The starting design was a nanobody (VHH) modelled against a U2A'/phosphoprotein 32 family A C-terminal domain-containing protein from Euteleostomi, or possibly one domain of it.

Starting design: QLQLVESGGGLVQAGGSLRLSCTASGSYDLYGWFRQGPGKEREFVAVISGSSGRTYYVDSVKGRFTISRDNAKNTLYLQMNSLKSEDTAVYYCAANIDLGPHKIYWGKGTRVTVSS

Target: MCVKIRCRELNVNKNYFTSFKQLPKLPQIQHLSLAENNIMTLSGISDLRHTPLESLILKRNPCEFQESYRQHVFSSLPNLKILDGIPKLPEDCSPPDPSFLPRMCTVL

Folding the sequences together gives this model.
């Protein structure tokens, strides 16, 4: 458990988080694990864009089972390198379904 | 406008079964059941994808609860078997349109009480 703003790694698996808004400020976070929480939407995830976050574990949350899950996460965190232990793939830069097109990878 | 209405709650003895229903007007990307027990935080129970039909359950209910959806009736179900006293909670139906910053739509809840 990290109780300081200098936390680089945090594992809060098996908790009751419903969104990223409930996280403390983590300005130096590099590895974050939220496995087995209650996260159904990515609300608040953009607050992590300004961190050095490299690896995110978000599996076994309700949000994992939504269509285009990986595309949604990487669209929200363009600098993220690894999601659920799998490095960013070319298909992760594809646009999500039409109902979620505000953010896409820059490809032209 | 989305309206989620749960039904099917009640009092049941341990080992018994209940089936919860939730009518959800419209089509959504993810449907789920959550619950809040006495003195506890609301917790995830089960979800089903609106498009793929993939399901996922919290470990404590796996093998005992089954989520399903009847698309023709716009109805989400939770079949609860082998009920335990720790399953006592208000059960909430939930749905969302997509993963983005969109709001989760919640029902008003239906009470399930499991007596020992």
């Amino acid at each position: 458990m990290c109780v300081k703003i200098r936390c680089r790694e945090l594992n809060v698996n098996k908790n009751y988080f419903t969104s990223f808004k409930q996280l403390p400020k983590l300005p130096q976070i590099q590895h974050l694990s939220l496995a087995e929480n209650n996260i159904m939407t990515l609300s608040g995830i953009s607050d992590l864009r300004h961190t050095p976050l490299e690896s995110l574990i978000l599996k076994r949350n309700p949000c994992e089972f939504q269509e285009s899950y990986r595309q949604h996460v990487f669209s929200s965190l363009p600098n993220l390198k690894i999601l659920d232990g799998i490095p960013k793939l070319p298909e992760d830069c594809s646009p999500p379904d039409p109902s979620f097109l505000p953010r896409m990878c820059t490809v032209l | 406008q989305l309206q989620l209405v749960e039904s099917g709650g009640g009092l049941v003895q341990a080992g018994g079964s209940l089936r919860l229903s939730c009518t959800a007007s419209g089509s959504y990307d993810l449907y789920g059941w959550f619950r809040q027990g006495p003195g506890k935080e609301r917790e995830f129970v089960a979800v089903i994808s609106g498009s793929s039909g993939r399901t996922y359950y919290v470990d404590s209910v796996k093998g005992r609860f089954t989520i399903s959806r009847d698309n023709a009736k716009n109805t989400l179900y939770l079949q609860m078997n082998s009920l335990k006293s720790e399953d006592t909670a208000v059960y909430y139906c939930a749905a969302n349109i997509d993963l983005g910053p969109h709001k989760i739509y919640w029902g008003k809840g239906t009470r399930v009480t499991v007596s020992s």

Residues are numbered sequentially along each chain, not by an antibody scheme. The binder covered a hydrophobic patch formed by the target's Met40, Pro62 and Phe65, using side chains that included Leu30, Phe34, Phe44, Val47, Tyr56 and Ile104. From the binder's third hypervariable loop, Leu99 reached toward the target's Leu42, Tyr69 and His72.

Structures and outcomes alike were computational: a prediction, not an assay, decided every comparison. Each variant was made from the best design so far, the incumbent, and judged against it.

## Variant 1: L30Q

Given L30Q, the binder was predicted to bind the target worse. Leu30 had rested against the target's Met40, Pro62 and Phe65, whereas the glutamine could not be placed reliably. A polar amide probably suited this oily patch poorly.

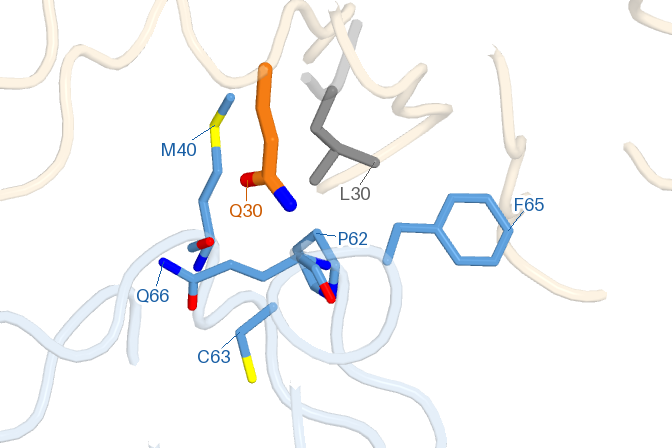
L30Q, with the old side chain gray, the new one orange, and target residues including Met40, Pro62 and Phe65 blue. Dashes in these pictures mark polar contacts in a single prediction; the text follows the consensus of the predictions, so the two can differ.

## Variant 2: G32S

The binder with G32S was expected to bind more avidly than the incumbent. Glycine had only grazed the target's Met40, and serine grazed Pro62 as well. Binder Trp106 came onto Met40 as Leu30 left it, and binder Asn96 lost its hydrogen bond to target Gln66. With so little direct contact, the benefit may have been indirect. G32S was carried forward.

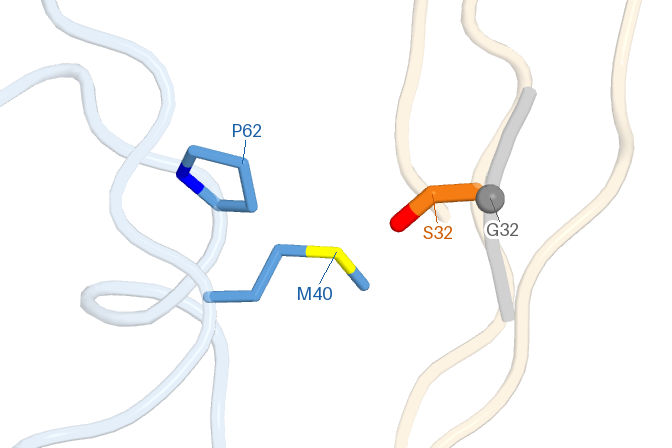
G32S beside target Met40 and Pro62.

## Variant 3: S49D

The modelled interface after S49D was plausibly far less stable. Ser49 had lightly brushed the target's Phe65, and aspartate found no dependable position. Burying a charge beside an aromatic ring, away from water, may have been costly.

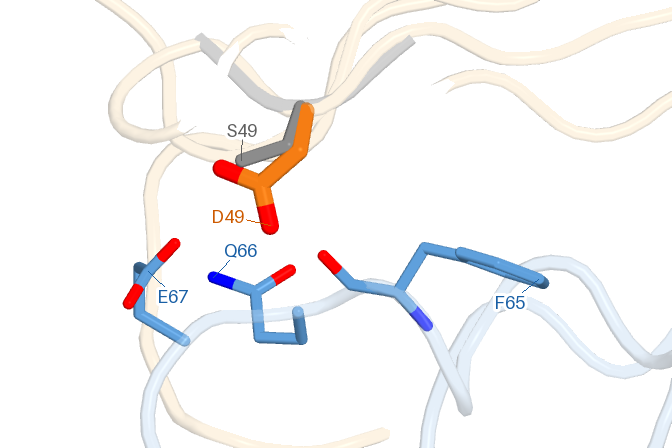
S49D laid onto the earlier pose, near target Phe65, Gln66 and Glu67.

## Variant 4: L30Q

With L30Q added to the Ser32 design, binding was predicted to worsen. Leucine here touched the target's Pro62 and Phe65, while glutamine's placement was uncertain. Those two rings apparently favored a nonpolar neighbor even without the contact to target Met40.

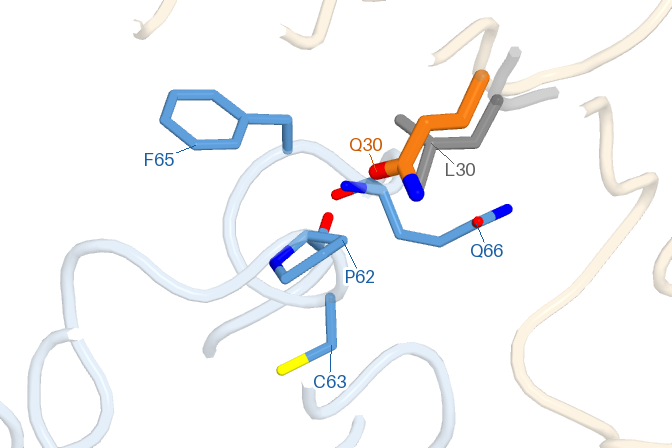
L30Q near target Pro62, Cys63, Phe65 and Gln66.

## Variant 5: L99A

The binder with L99A was expected to bind less avidly than the incumbent. Leu99 had nestled among the target's Leu42, Cys63, Gln66 and His72, sharing a backbone hydrogen bond with Leu42. Alanine's contacts were unresolved, but in this version of the loop the larger side chain may have helped to seat the backbone.

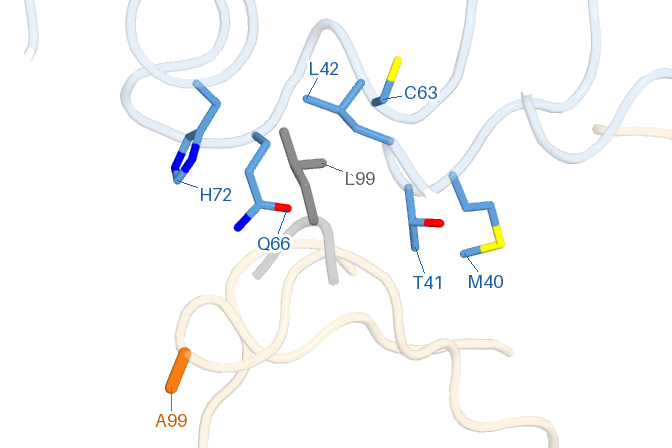
L99A laid onto the earlier pose, near target Leu42, Cys63, Gln66 and His72.

## Variant 6: A94V

After A94V, the computed interface was plausibly less stable. Ala94 had sat against the target's Met40, yet the larger valine made only glancing contact with it. Valine branches close to the backbone, and the site probably lacked room for that shape.

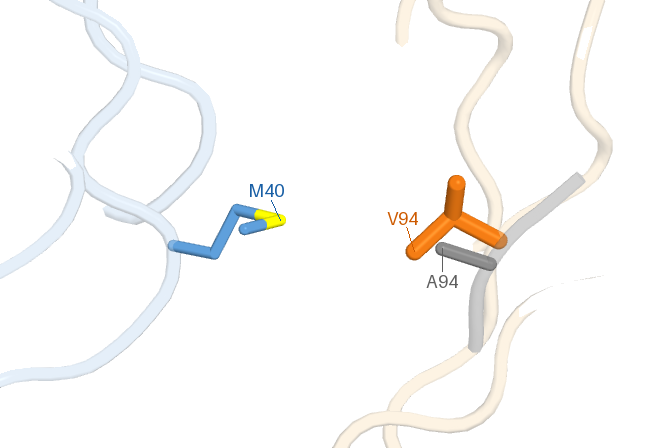
A94V beside target Met40.

## Variant 7: D29Q and Y56E

Given D29Q and Y56E, the binder was predicted to bind worse. Asp29 had hydrogen-bonded to the target's Gln66, and Tyr56 had lain against its Arg60 and Phe65. Neither replacement had a clear position. Losing the aromatic ring is a reasonable explanation, but the two edits were not separated.

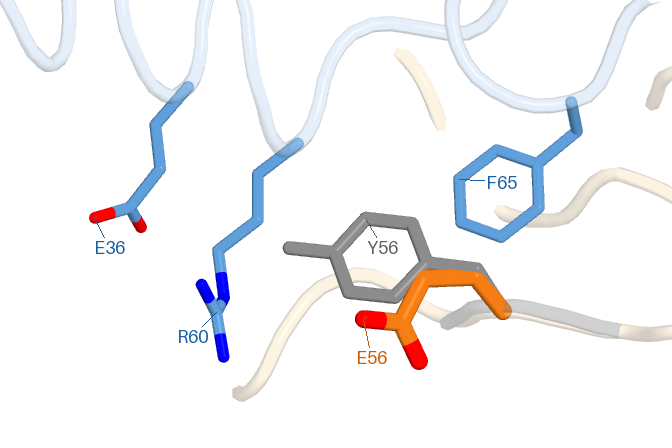
Y56E laid onto the earlier pose, near target Glu36, Arg60 and Phe65.

## Variant 8: V47Y and D98Y

The binder with V47Y and D98Y was expected to bind far less avidly than the incumbent. Val47 had contacted the target's Phe65, while Asp98 had skimmed its Gln66. The tyrosines could not be located with confidence, and either might have crowded the interface.

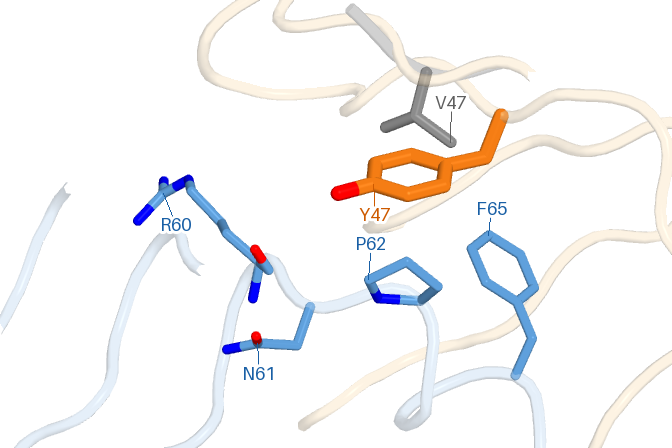
V47Y near target Arg60, Asn61, Pro62 and Phe65.

## Variant 9: R54A

The modelled interface after R54A was plausibly less stable. Arg54 had leaned on the target's Phe65, and alanine's position was unclear. Arginine's long chain and flat charged tip can both cover an aromatic ring, which a methyl group probably could not reach.

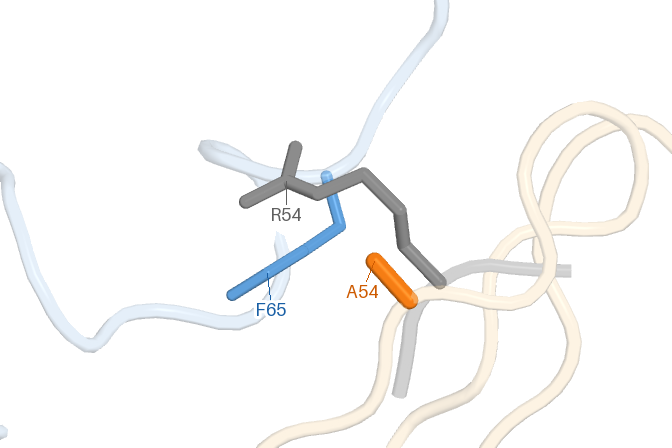
R54A beside target Phe65.

## Variant 10: A94W

With A94W, binding was predicted to be far worse. Alanine's contact with the target's Met40 gave way to no reliable arrangement. Together with the valine result, this suggested a tight space in which the penalty grew with side-chain size.

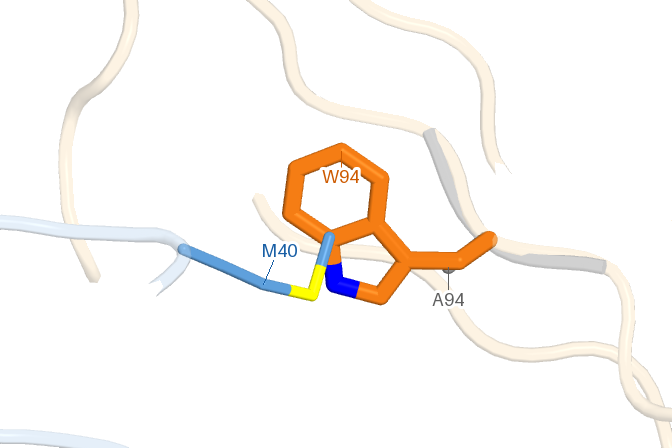
A94W laid onto the earlier pose, beside target Met40.

## Variant 11: Y56F and D98S

The binder with Y56F and D98S was expected to bind more avidly than the incumbent. Phe56 kept tyrosine's contacts with the target's Arg60 and Phe65, so the hydroxyl seemed dispensable. Ser98 pressed against and hydrogen-bonded to target Gln66, which aspartate had hardly reached.

Binder His102 also met target Thr41 and Ser43, although binder Asp29 and Leu99 lost their hydrogen bonds and Ala94 left target Met40. Neither edit could be credited alone, and both were kept.

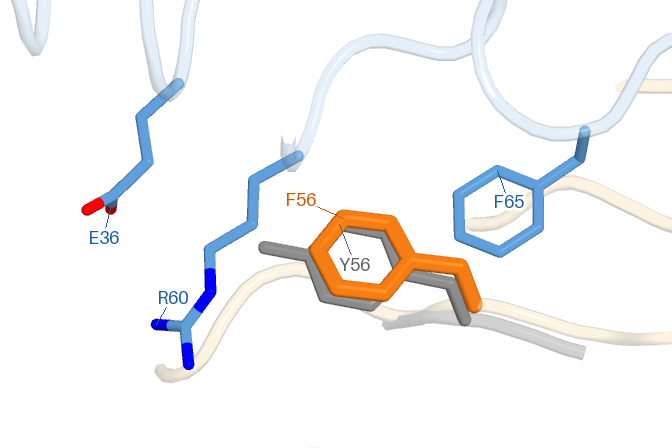
Y56F near target Glu36, Arg60 and Phe65.

## Variant 12: L30Q

After L30Q on this new incumbent, the computed interface was plausibly far less stable. Leucine had touched the target's Phe65 and Gln66, while glutamine had no settled placement. Nonpolar cover for Phe65 again seemed important.

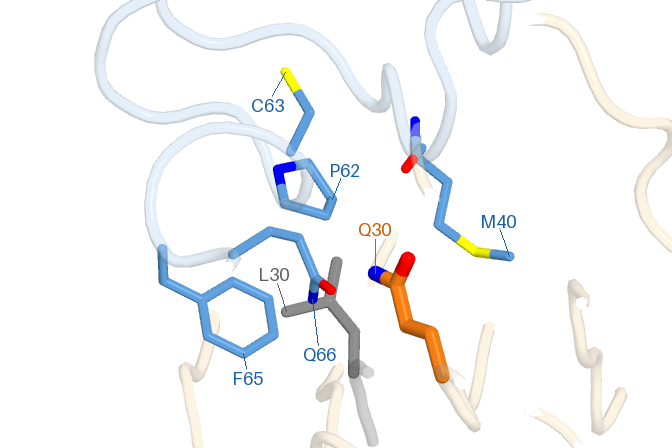
L30Q among target Met40, Pro62, Phe65 and Gln66.

## Variant 13: L99I and P101S

Given L99I and P101S, the binder was predicted to bind better. Leu99 had by now been resting only on the target's His72. Ile99 also reached its Leu42, Cys63, Gln66 and Tyr69 and restored the backbone hydrogen bond to Leu42. Ser101 brushed target Thr41, where proline had made no lasting contact.

Binder Asp29 gained a hydrogen bond to the backbone of target Glu67, despite their like charges, while binder Asn96 lost one to target Met40. Removing a rigid proline may have let the loop reseat, or isoleucine may have fitted better. Both edits were carried forward.

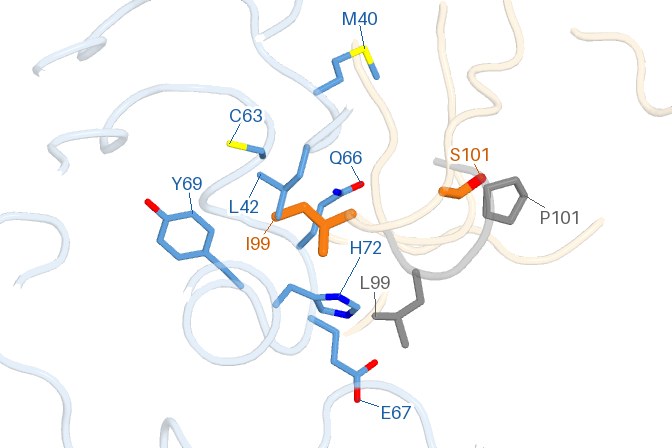
L99I and P101S, with the old binder laid onto the new pose, near target Leu42, Gln66, Tyr69 and His72.

## Variant 14: L30Q

The binder with L30Q was expected to bind far less avidly than the updated incumbent. Leucine had lain against the target's Pro62, Phe65 and Gln66, and glutamine's contacts could not be assigned. The revised loop apparently did not compensate for a polar residue here.

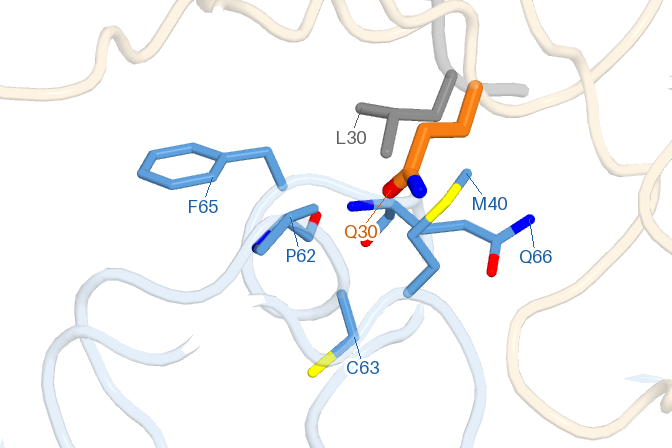
L30Q facing target Pro62, Phe65 and Gln66.

## Variant 15: I99A

The modelled interface after I99A was plausibly about as stable as before. Alanine touched only the target's Glu67 and His72, giving up isoleucine's broader packing and its backbone bond to target Leu42. Binder Trp106 also left target Met40. The contacts did not explain why this was tolerated when L99A had not been. The incumbent kept Ile99.

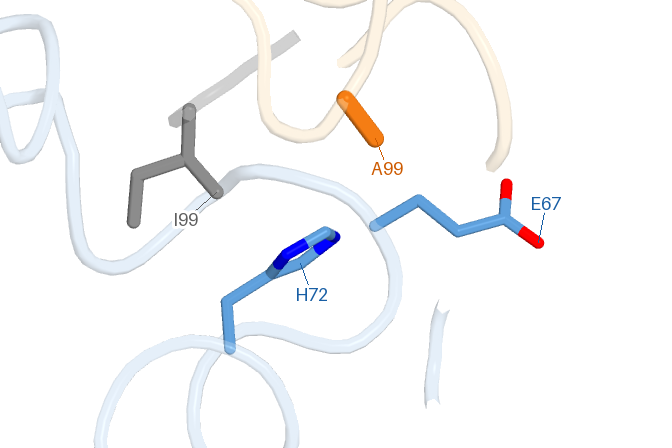
I99A, with the old binder laid onto the new pose, near target Glu67 and His72.

## Variant 16: L30Q and F56Y

With L30Q and F56Y, binding was predicted to be far worse. Leucine's packing against the target's Pro62, Phe65 and Gln66 dwindled to faint contacts that missed Phe65. Tyr56 met target Arg60 and Phe65 as phenylalanine had. L30Q alone had caused a large drop on this incumbent, so it probably sufficed here.

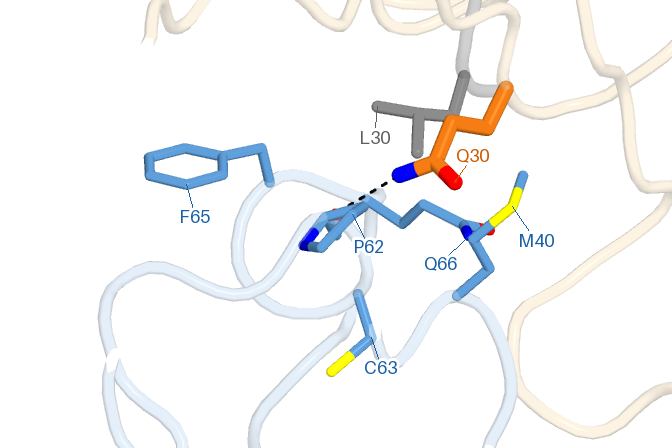
L30Q near target Met40, Pro62, Cys63, Phe65 and Gln66.

## Variant 17: L30F and I99L

The binder with L30F and I99L was expected to bind far less avidly than the incumbent. Leu30 had adjoined the target's Pro62 and Phe65, and Ile99 had spanned its surface from Leu42 to His72. Neither new residue was reliably positioned. Phenylalanine may have been too bulky, but the isomer swap could also have contributed.

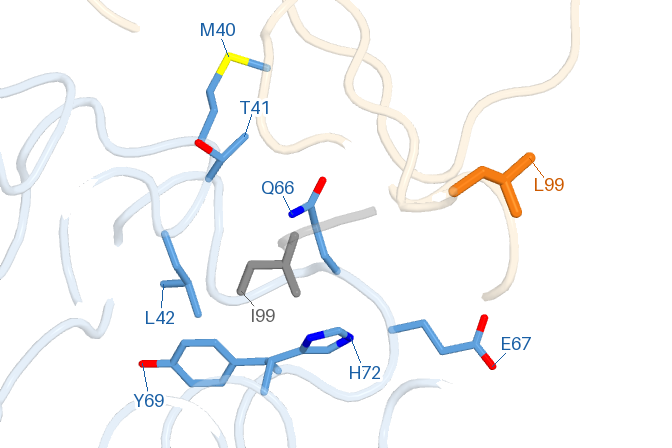
I99L laid onto the earlier pose, near target Leu42, Gln66, Tyr69 and His72.

## Variant 18: G100L

After G100L, the computed interface was plausibly more stable. Glycine had scarcely reached the target's His72, whereas leucine settled against it. The added nonpolar contact probably outweighed binder Asp29's lost packing with target Glu67. G100L was kept.

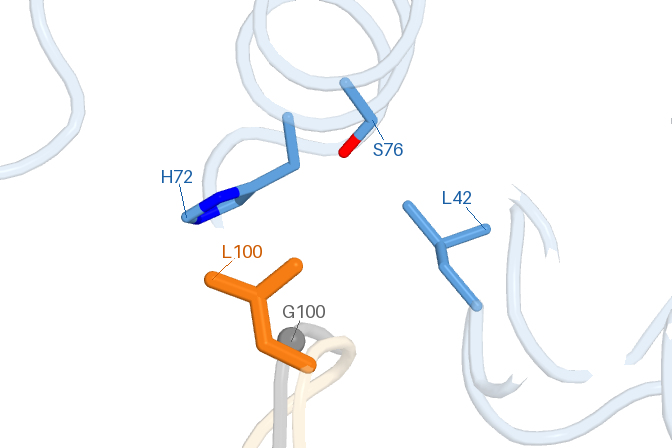
G100L near target Leu42, His72 and Ser76.

## Variant 19: D29F and I104L

Given D29F and I104L, the binder was predicted to bind far worse. Asp29 had touched the target's Gln66, and Ile104 its Met40 and Thr41. Both replacements had uncertain positions. A large ring at a polar site or altered branching beside Met40 could have been responsible.

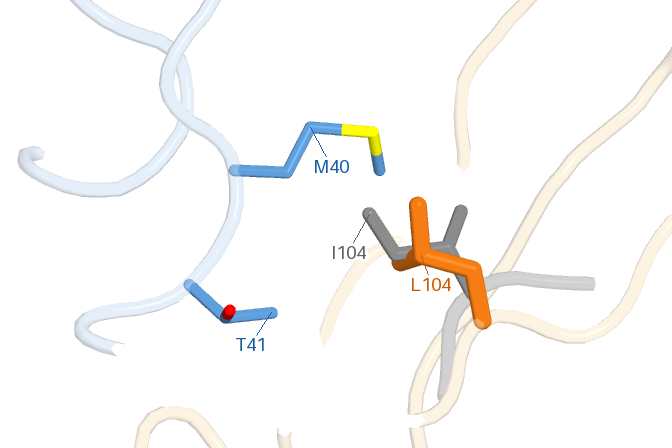
I104L beside target Met40 and Thr41.

## The resulting design

The best design was variant 18, which combined G32S, Y56F, D98S, L99I, G100L and P101S. It was predicted to bind far better than the start, with moderate confidence in its modelled interface.

Final design: QLQLVESGGGLVQAGGSLRLSCTASGSYDLYSWFRQGPGKEREFVAVISGSSGRTFYVDSVKGRFTISRDNAKNTLYLQMNSLKSEDTAVYYCAANISILSHKIYWGKGTRVTVSS

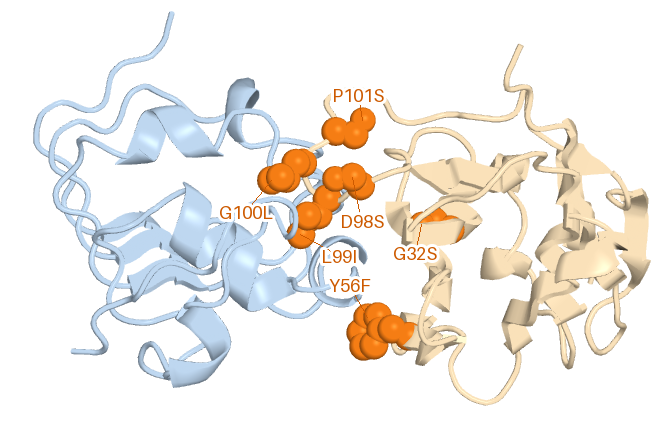
The final complex, with the target pale blue, the binder pale orange and side chains that differ from the start as orange spheres.

## What the target wants

The predictions favored close, largely nonpolar cover for the target's Met40, Pro62 and Phe65. On the binder, that meant leucine at 30, a long arginine at 54 and a small alanine at 94, each supported by single edits, along with serine over glycine at 32. Val47, an aromatic ring at 56 and Ile104 also lined this patch, though they were changed only in pairs.

Along the target's Leu42, Gln66 and His72, the predictions favored a binder loop with hydrophobic Ile99 and Leu100 flanked by small polar serines. Only Leu100 had its benefit isolated, and alanine could stand in for Ile99. The edits to avoid were those that brought polarity, charge or excess bulk to the central patch, particularly glutamine at binder position 30, aspartate at 49, and valine or tryptophan at 94.